# A minibinder against a DUF2288 domain-containing protein

The target is a DUF2288 domain-containing protein from Pseudomonadota.

Target sequence: MTEKAGGAELREKLNGETAKLPWSELQRHFANGAIIKVTVANDLVDVAVAMAQDDTAVIAAGMEAGTIVRASEEDARQWEQNGQSLWAVVVAPWVLVQEVVEH

Starting binder sequence: SKEKEKALKEYDKIFDEMEKAKSLEERLKALEKFLKLYRKVHGGKDPSSQILAKLKAIVKNGGKMSPTTRVILKFWLRNQ

All structures and binding changes described here are computational predictions, not experimental observations.

## 1. p.Lys54Leu + p.Thr68Val

In the binder's third helix, Lys54 rests on target Ala34 and Trp94 and hydrogen-bonds to the Pro93 backbone. In its fourth helix, Thr68 contacts target Met51, Asp54, Thr56 and Ile59, hydrogen-bonding to Asp54. Given these mutations, the candidate is expected to surpass the starting design in binding, and it becomes the running best.

Leu54 lies against target Pro93 and Trp94 and forms a backbone-to-backbone hydrogen bond with Asn32. Val68 keeps its neighbours but gives up the hydrogen bond. Nonpolar packing may outweigh the lost polar bonds, though neither mutation can be credited alone.

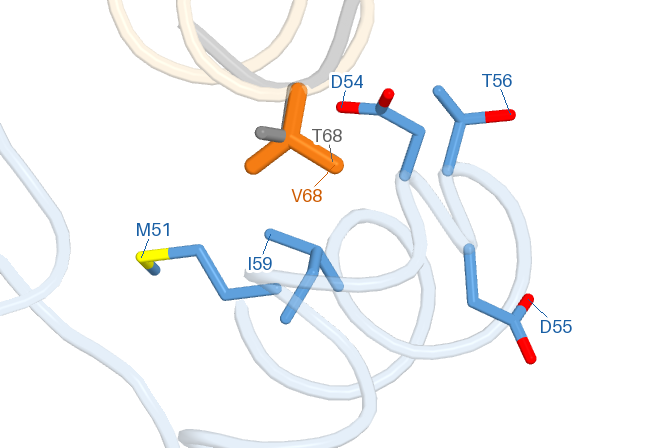
Binder p.Thr68Val beside target Met51, Asp54, Thr56 and Ile59, with the old side chain gray, the new one orange and target residues blue. Dashes in these pictures mark polar contacts in a single prediction; the text goes by what most predictions agree on, which may be fewer bonds.

## 2. p.Ala53Thr + p.Ile72Met

Binder Ala53, in helix 3, touches target Asn32; Ile72, in helix 4, sits among target Ile36, Ile59, Met63 and Trp94. The predicted outcome is a large loss of binding.

Thr53 still touches Asn32 and Met72 adds target Met51, while binder Leu54 leaves Pro93. The contacts hardly explain the loss. Flexible methionine may fit less well than branched isoleucine, or threonine may suit the helix poorly.

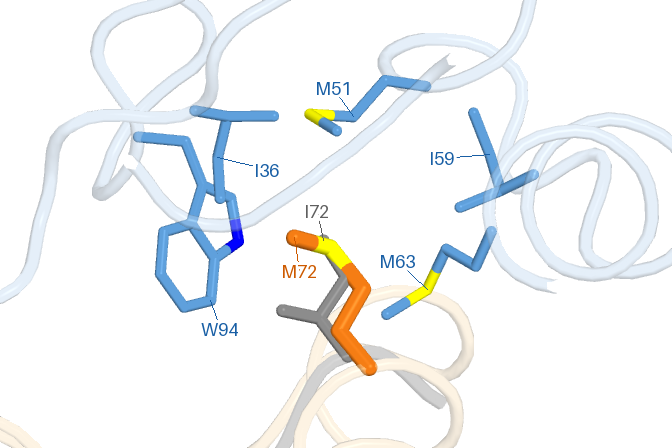
Binder p.Ile72Met among target Ile36, Met51, Ile59, Met63 and Trp94.

## 3. p.Ser66Ala + p.Pro67Leu

The binder's loop residue Ser66 grazes target Asp54, and Pro67 rests against it at the start of helix 4. The pair leaves predicted binding essentially unchanged and is not carried forward.

Ala66 remains marginal. The backbones of binder Leu67 and Val68 now hydrogen-bond to Asp54. Replacing proline frees a backbone NH, but the added bonds bring no evident net benefit.

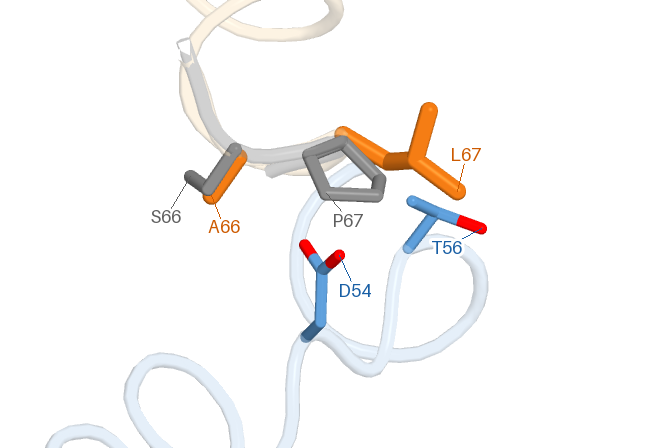
Binder p.Pro67Leu + p.Ser66Ala near target Asp54 and Thr56.

## 4. p.Gln50Glu + p.Val68Thr + p.Gln80Asp

Binder Gln50, in helix 3, hydrogen-bonds to the target's Phe30 backbone and touches Gly33. Val68 contacts target Met51, Asp54, Thr56 and Ile59, while terminal Gln80 brushes Arg70. This candidate is predicted to bind more loosely than the running best.

Thr68 hydrogen-bonds to the target's Met51 backbone, and Asp80 forms a salt bridge with Arg70. Glu50, however, loses the Phe30 bond and lies near the like charge of target Glu73. Repulsion may contribute, but the cause is not isolated.

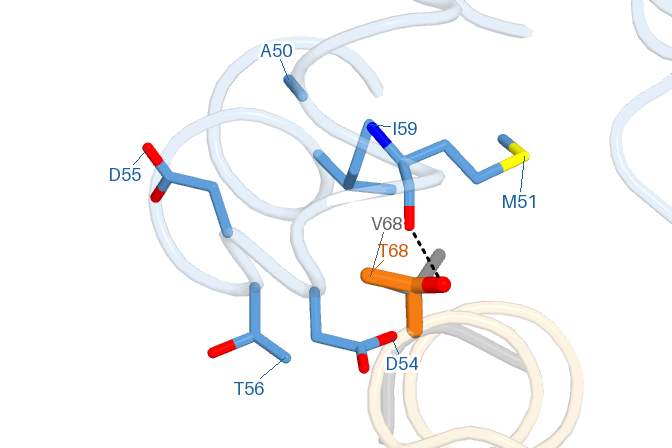
Binder p.Val68Thr beside target Met51, Asp54, Thr56 and Ile59.

## 5. p.Ala53Ser + p.Thr69Leu

Binder Ala53 contacts target Asn32, while Thr69, in helix 4, both touches and hydrogen-bonds to target Trp94. With these mutations, the candidate is expected to fall far short of the running best.

Ser53 makes only glancing contact with Asn32. Leu69 still meets Trp94 but has no hydroxyl, so a lost bond to the indole is a plausible cost, alongside poorer packing at position 53.

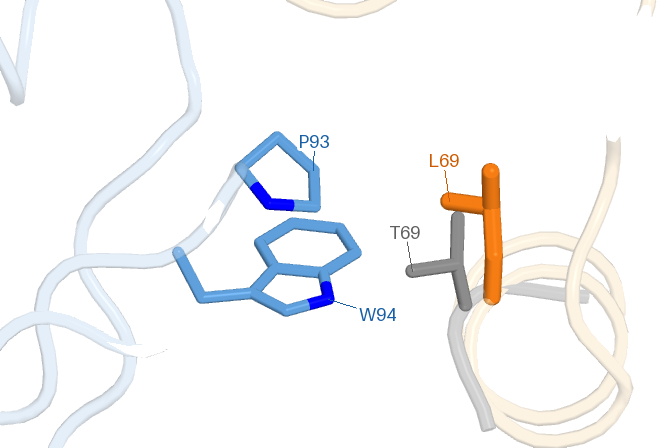
Binder p.Thr69Leu beside target Pro93 and Trp94.

## 6. p.Phe75Tyr + p.Trp76Phe + p.Gln80Asn

In binder helix 4, Phe75 covers target Met63 and Glu64, and Trp76 meets Gly33 and Arg70. Gln80 skims the same arginine. The computed result is a loss of binding.

Tyr75 hydrogen-bonds to the target's Met63 backbone, and Asn80 to Arg70. Phe76 keeps Arg70 and reaches Ile36, Met63 and Trp94, but leaves Gly33. Binder Gln50 trades its Phe30 bond for one with target Glu73, and Leu54 loses Pro93. The altered rings may disturb the seating of helix 3.

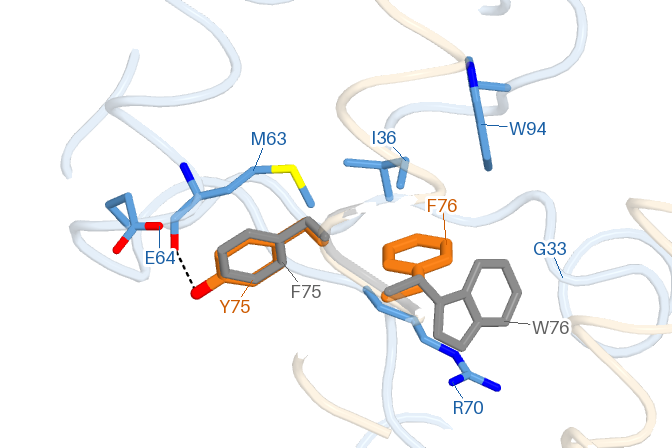
Binder p.Trp76Phe + p.Phe75Tyr with target Gly33, Ile36, Met63, Glu64, Arg70 and Trp94.

## 7. p.Gln50Glu + p.Val71Tyr

Binder Gln50 bonds to the target's Phe30 backbone, and Val71, in helix 4, touches target Thr56 and Ala60. These mutations leave modelled binding about where it was, and the running best stands.

Glu50 again loses that bond and approaches target Glu73. Tyr71 extends to Met63, while binder Phe75 loses Glu64. Either both mutations are tolerated, or the larger ring offsets a cost of the glutamate.

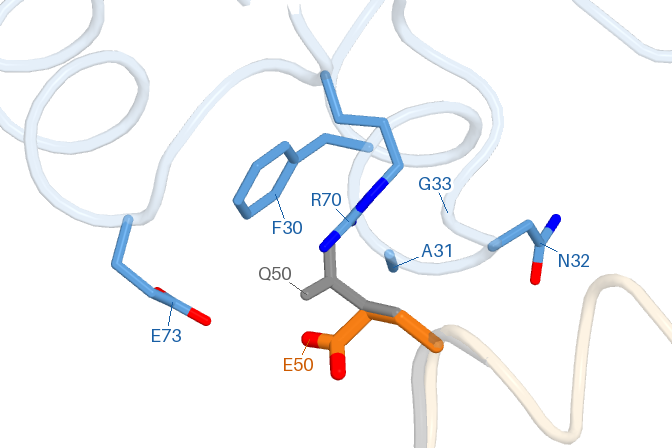
Binder p.Gln50Glu near target Phe30, Gly33, Arg70 and Glu73.

## 8. p.Leu54Gln + p.Thr69Val

Binder Leu54 lies on target Pro93 and Trp94, its backbone bonded to Asn32, and Thr69 hydrogen-bonds to Trp94. The prediction is a much looser binder than the running best.

Gln54 hydrogen-bonds to the target backbone at Asn32 and Gly33. Val69 touches Pro93 and Trp94 without bonding, and binder Gln50 and Val68 lose target Phe30 and Met51, respectively. Since valine resembles threonine in shape, suspicion again falls on the missing hydroxyl, although a polar residue at 54 may also hurt.

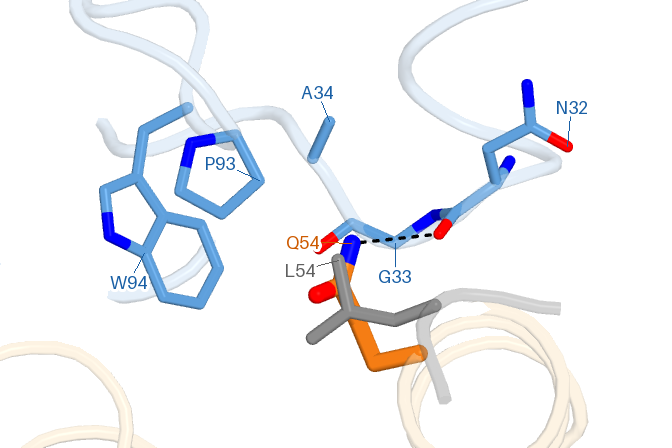
Binder p.Leu54Gln beside target Asn32, Gly33, Pro93 and Trp94.

## 9. p.Ser49Thr + p.Ile72Arg + p.Phe75Ala

Binder Ser49, in helix 3, has no consistent target contact. Ile72 occupies the patch formed by target Ile36, Ile59, Met63 and Trp94, and Phe75 covers Met63 and Glu64. Given these changes, expected binding falls far below that of the running best.

No reliable bound arrangement emerges, so the new contacts are unknown. Placing a charge in a nonpolar patch while removing a neighbouring ring would plausibly undermine the interface.

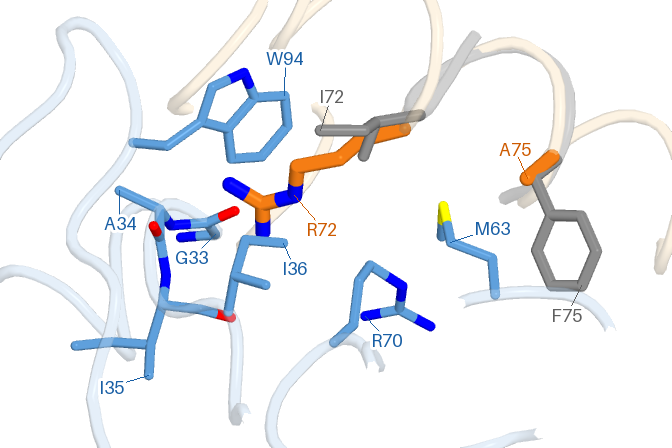
Binder p.Ile72Arg + p.Phe75Ala, laid onto the earlier design's pose, near target Ile36, Met63, Arg70 and Trp94.

## 10. p.Leu52Trp + p.Pro67Lys

Binder Leu52, in helix 3, makes no lasting contact with the target, whereas Pro67 touches target Asp54. The predicted outcome is no real change in binding, and neither mutation is kept.

Trp52 also stays out of the interface. Lys67 contacts Asp54, and the backbones of binder residues 67 and 68 hydrogen-bond to it, but no salt bridge appears. Position 67 seems fairly indifferent to side-chain chemistry.

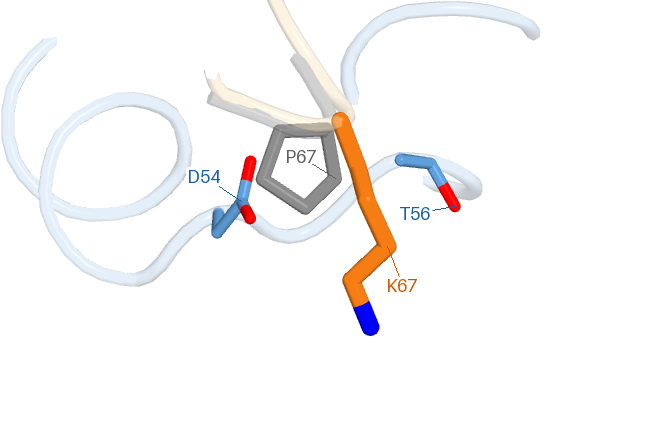
Binder p.Pro67Lys near target Asp54 and Thr56.

## 11. p.Ile72Phe + p.Phe75Gly + p.Trp76Thr

Binder Ile72 fills the nonpolar patch beside target Trp94, Phe75 covers target Met63 and Glu64, and Trp76 meets Gly33 and Arg70. Together, the mutations greatly weaken predicted binding.

The candidate's placement is too uncertain to assign contacts. A ring at 72 probably cannot replace those removed farther along, and glycine may destabilize the helix.

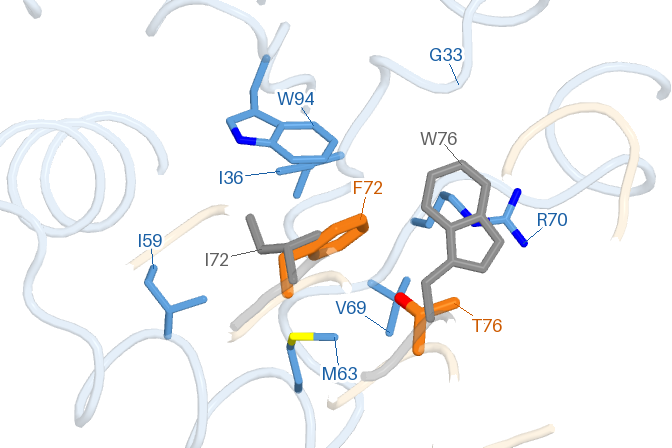
Binder p.Ile72Phe + p.Trp76Thr with target Gly33, Ile36, Ile59, Met63, Arg70 and Trp94.

## 12. p.Ile72Thr + p.Trp76Leu

Binder Ile72 reaches target Ile36, Ile59, Met63 and Trp94; one turn along, Trp76 touches Gly33 and Arg70. The candidate is computed to bind far more loosely than the running best.

Thr72 retains only Met63 and Trp94. Leu76 meets Arg70 and Trp94 but not Gly33, and binder Gln50 loses its bond to target Phe30. The smaller side chains probably leave the nonpolar surface underfilled.

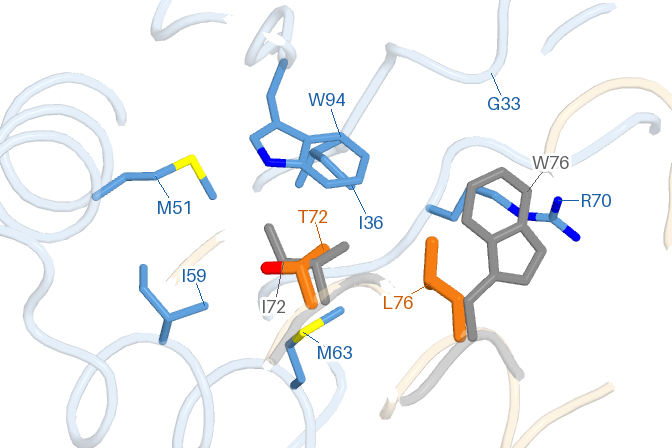
Binder p.Ile72Thr + p.Trp76Leu with target Gly33, Ile36, Ile59, Met63, Arg70 and Trp94.

## 13. p.Leu54Ile + p.Pro67Gly + p.Val68Thr

Binder Leu54 contacts target Asn32, Pro93 and Trp94. Pro67 touches target Asp54, and Val68 sits against Met51, Asp54, Thr56 and Ile59. Given these mutations, the candidate is expected to outperform the running best, and it takes that place.

Ile54 lies across target Gly33, Ala34 and Trp94. Gly67 hydrogen-bonds to target Asp54 through its backbone, and Thr68 through both backbone and side chain, while also touching Asp55. The aspartate may now cap the helix more effectively, or isoleucine may fit better. Thr68 also appears in candidate 4, with its predicted loss, so any benefit from it seems to depend on context.

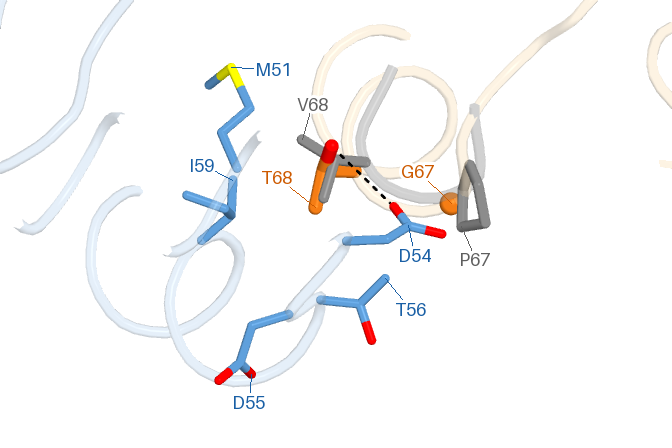
Binder p.Val68Thr + p.Pro67Gly beside target Met51, Asp54, Asp55, Thr56 and Ile59.

## 14. p.Thr68Asp + p.Ile72Val

Binder Thr68 hydrogen-bonds to target Asp54 and touches Met51, Asp55, Thr56 and Ile59, while Ile72 fills the adjacent nonpolar patch. The modelled outcome is a severe loss of binding.

The complex cannot be placed with confidence. Asp68 would presumably be repelled by target Asp54 and Asp55, and the shorter Val72 may leave a gap.

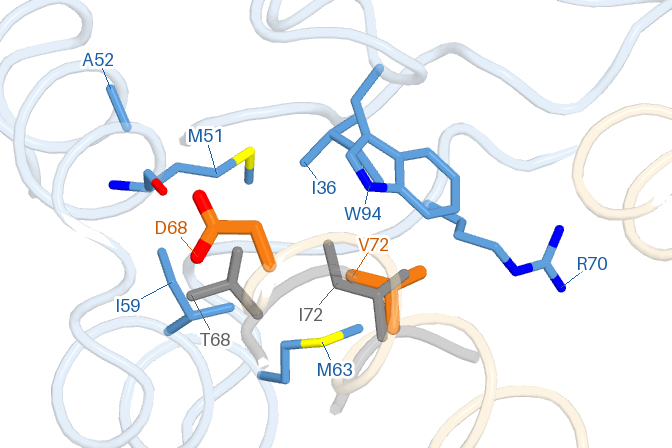
Binder p.Thr68Asp + p.Ile72Val, laid onto the earlier design's pose, near target Ile36, Met51, Ile59, Met63 and Trp94.

## 15. p.Leu73Ser + p.Phe75Leu

In binder helix 4, Leu73 grazes target Trp94, and Phe75 spans target Met63 and Glu64. The pair sharply weakens predicted binding.

Ser73 remains peripheral. Leu75 keeps Met63 but not Glu64, and binder Ile72 loses target Ile36. Leucine may be a poor substitute for the broad ring, or serine may weaken the binder's own helix.

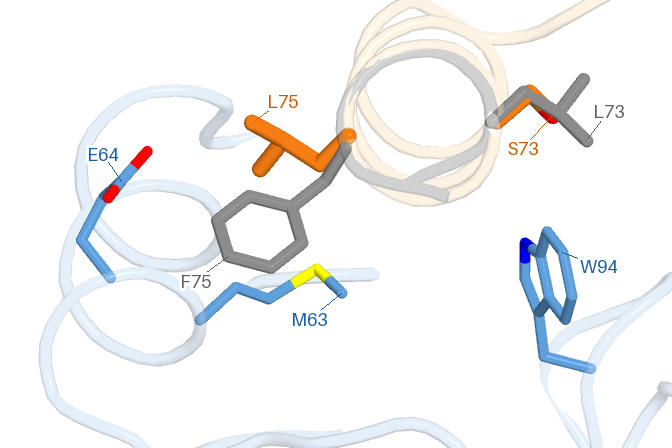
Binder p.Phe75Leu + p.Leu73Ser with target Met63, Glu64 and Trp94.

## 16. p.Ala53Asn + p.Ile72Ala + p.Leu73Ala

Binder Ala53 touches target Asn32, Ile72 contacts Ile36, Ile59, Met63 and Trp94, and Leu73 brushes Trp94. The prediction is much looser binding than for the running best.

Asn53 adds a hydrogen bond to the target's Ala31 backbone. Ala72 loses both target isoleucines, and Ala73 has no steady contact. A bond at the rim probably cannot repay lost packing in the centre.

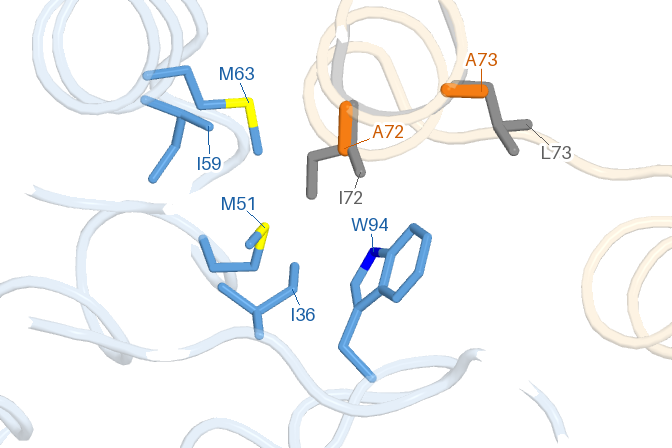
Binder p.Ile72Ala + p.Leu73Ala with target Ile36, Ile59, Met63 and Trp94.

## 17. p.Gln50Glu + p.Ile54Ala

Binder Gln50 bonds to the target's Phe30 backbone and touches Gly33, while Ile54 covers Gly33, Ala34 and Trp94. With these mutations, the candidate is expected to trail the running best by a wide margin.

Glu50 now forms a salt bridge with target Arg70, and Ala54 retains only Trp94. Binder Ala53 moves from target Asn32 to Ala34, and binder Arg78 loses its salt bridge with target Glu64. Because Glu50 is tolerated in candidate 7, lost bulk at 54 is the likelier cause, though the backgrounds differ.

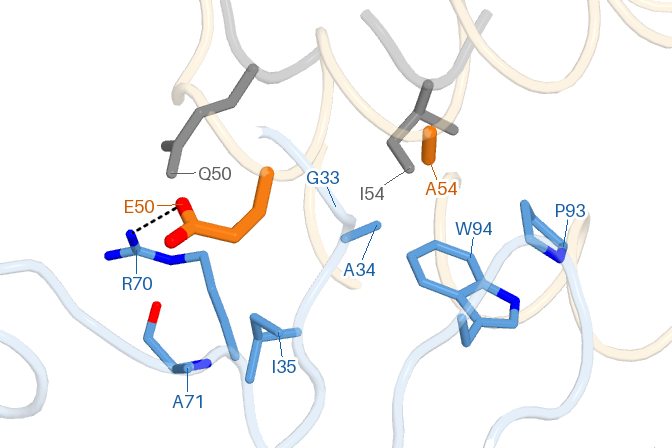
Binder p.Gln50Glu + p.Ile54Ala near target Gly33, Ala34, Arg70 and Trp94.

## 18. p.Ile54Arg + p.Gly67Pro

Binder Ile54 rests on target Gly33, Ala34 and Trp94, and the Gly67 backbone hydrogen-bonds to target Asp54. The computed outcome is a loss of binding.

Arg54 keeps those neighbours and bonds to the target's Asn32 backbone. Pro67 touches Asp54 but has no NH to donate, and binder Thr68 and Ile72 lose target Asp55 and Ile59, respectively. Both a charge on a nonpolar surface and a less snug helix 4 could contribute.

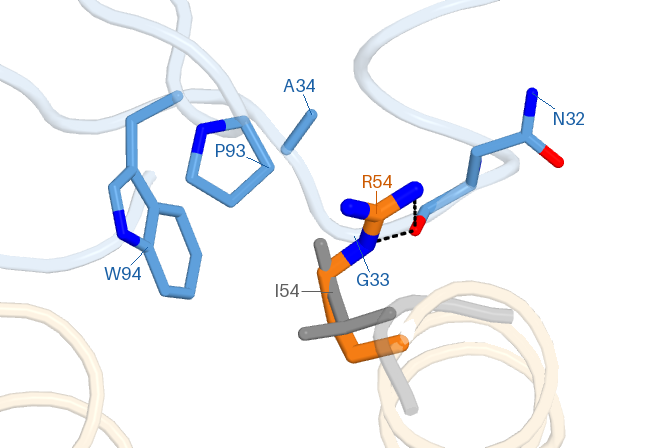
Binder p.Ile54Arg beside target Asn32, Gly33, Ala34 and Trp94.

## 19. p.Gln50Met + p.Ala53Met

Binder Gln50 bonds to the target's Phe30 backbone and touches Gly33; Ala53 contacts Asn32. These mutations weaken predicted binding and are not kept.

Met50 touches Phe30 and Gly33 without the hydrogen bond, and Met53 gains no partner beyond Asn32. This polar edge may offer little reward for long nonpolar side chains.

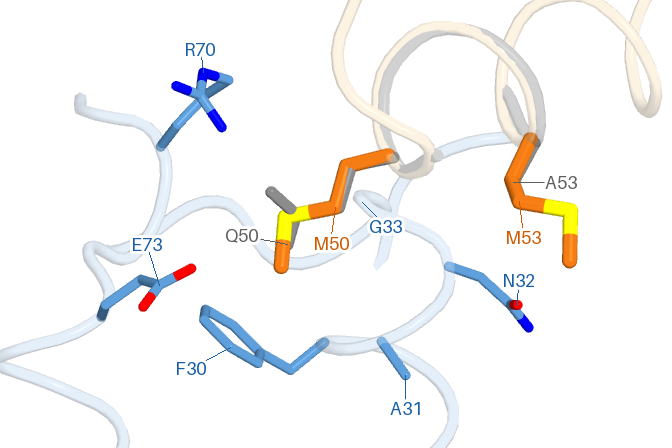
Binder p.Gln50Met + p.Ala53Met near target Phe30, Ala31, Asn32 and Gly33.

## The final design

Candidate 13 is the best overall, with a confidently modelled interface and far stronger predicted binding than the starting design. Its net change is p.Lys54Ile + p.Pro67Gly, since position 68 returns to threonine.

Final binder sequence: SKEKEKALKEYDKIFDEMEKAKSLEERLKALEKFLKLYRKVHGGKDPSSQILAILKAIVKNGGKMSGTTRVILKFWLRNQ

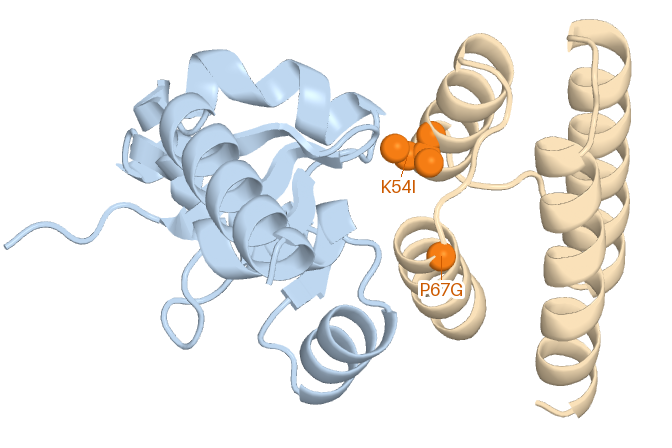
The final complex, with the target pale blue, the binder pale orange and side chains that differ from the start as orange spheres.

## What the target wants from a binder

Because every candidate combines mutations, preferences at single positions are inferences. The predictions favor a nonpolar centre on binder helix 4: Ile72 against target Ile36, Ile59, Met63 and Trp94, supported by the rings of Phe75 on target Met63 and Glu64 and Trp76 on target Gly33, Arg70 and Trp94. Every candidate that alters these binder residues is predicted to lose binding.

Around target Trp94, the predictions favor isoleucine or leucine at binder position 54 and the hydrogen-bonding Thr69. Facing target Asp54, they favor Gly67 with Thr68, although valine at 68 and several residues at 67 are accommodated. At the edges, the best design keeps a small Ala53, Gln50 bonded to the target backbone, Val71 on target Thr56 and Ala60, and Arg78 paired with target Glu64.

The predictions argue against shrinking or charging the central side chains, putting a small or polar residue at binder position 54, removing the hydroxyl at 69, and placing an acid at 68. New peripheral hydrogen bonds and salt bridges do not appear to compensate for poorer central packing.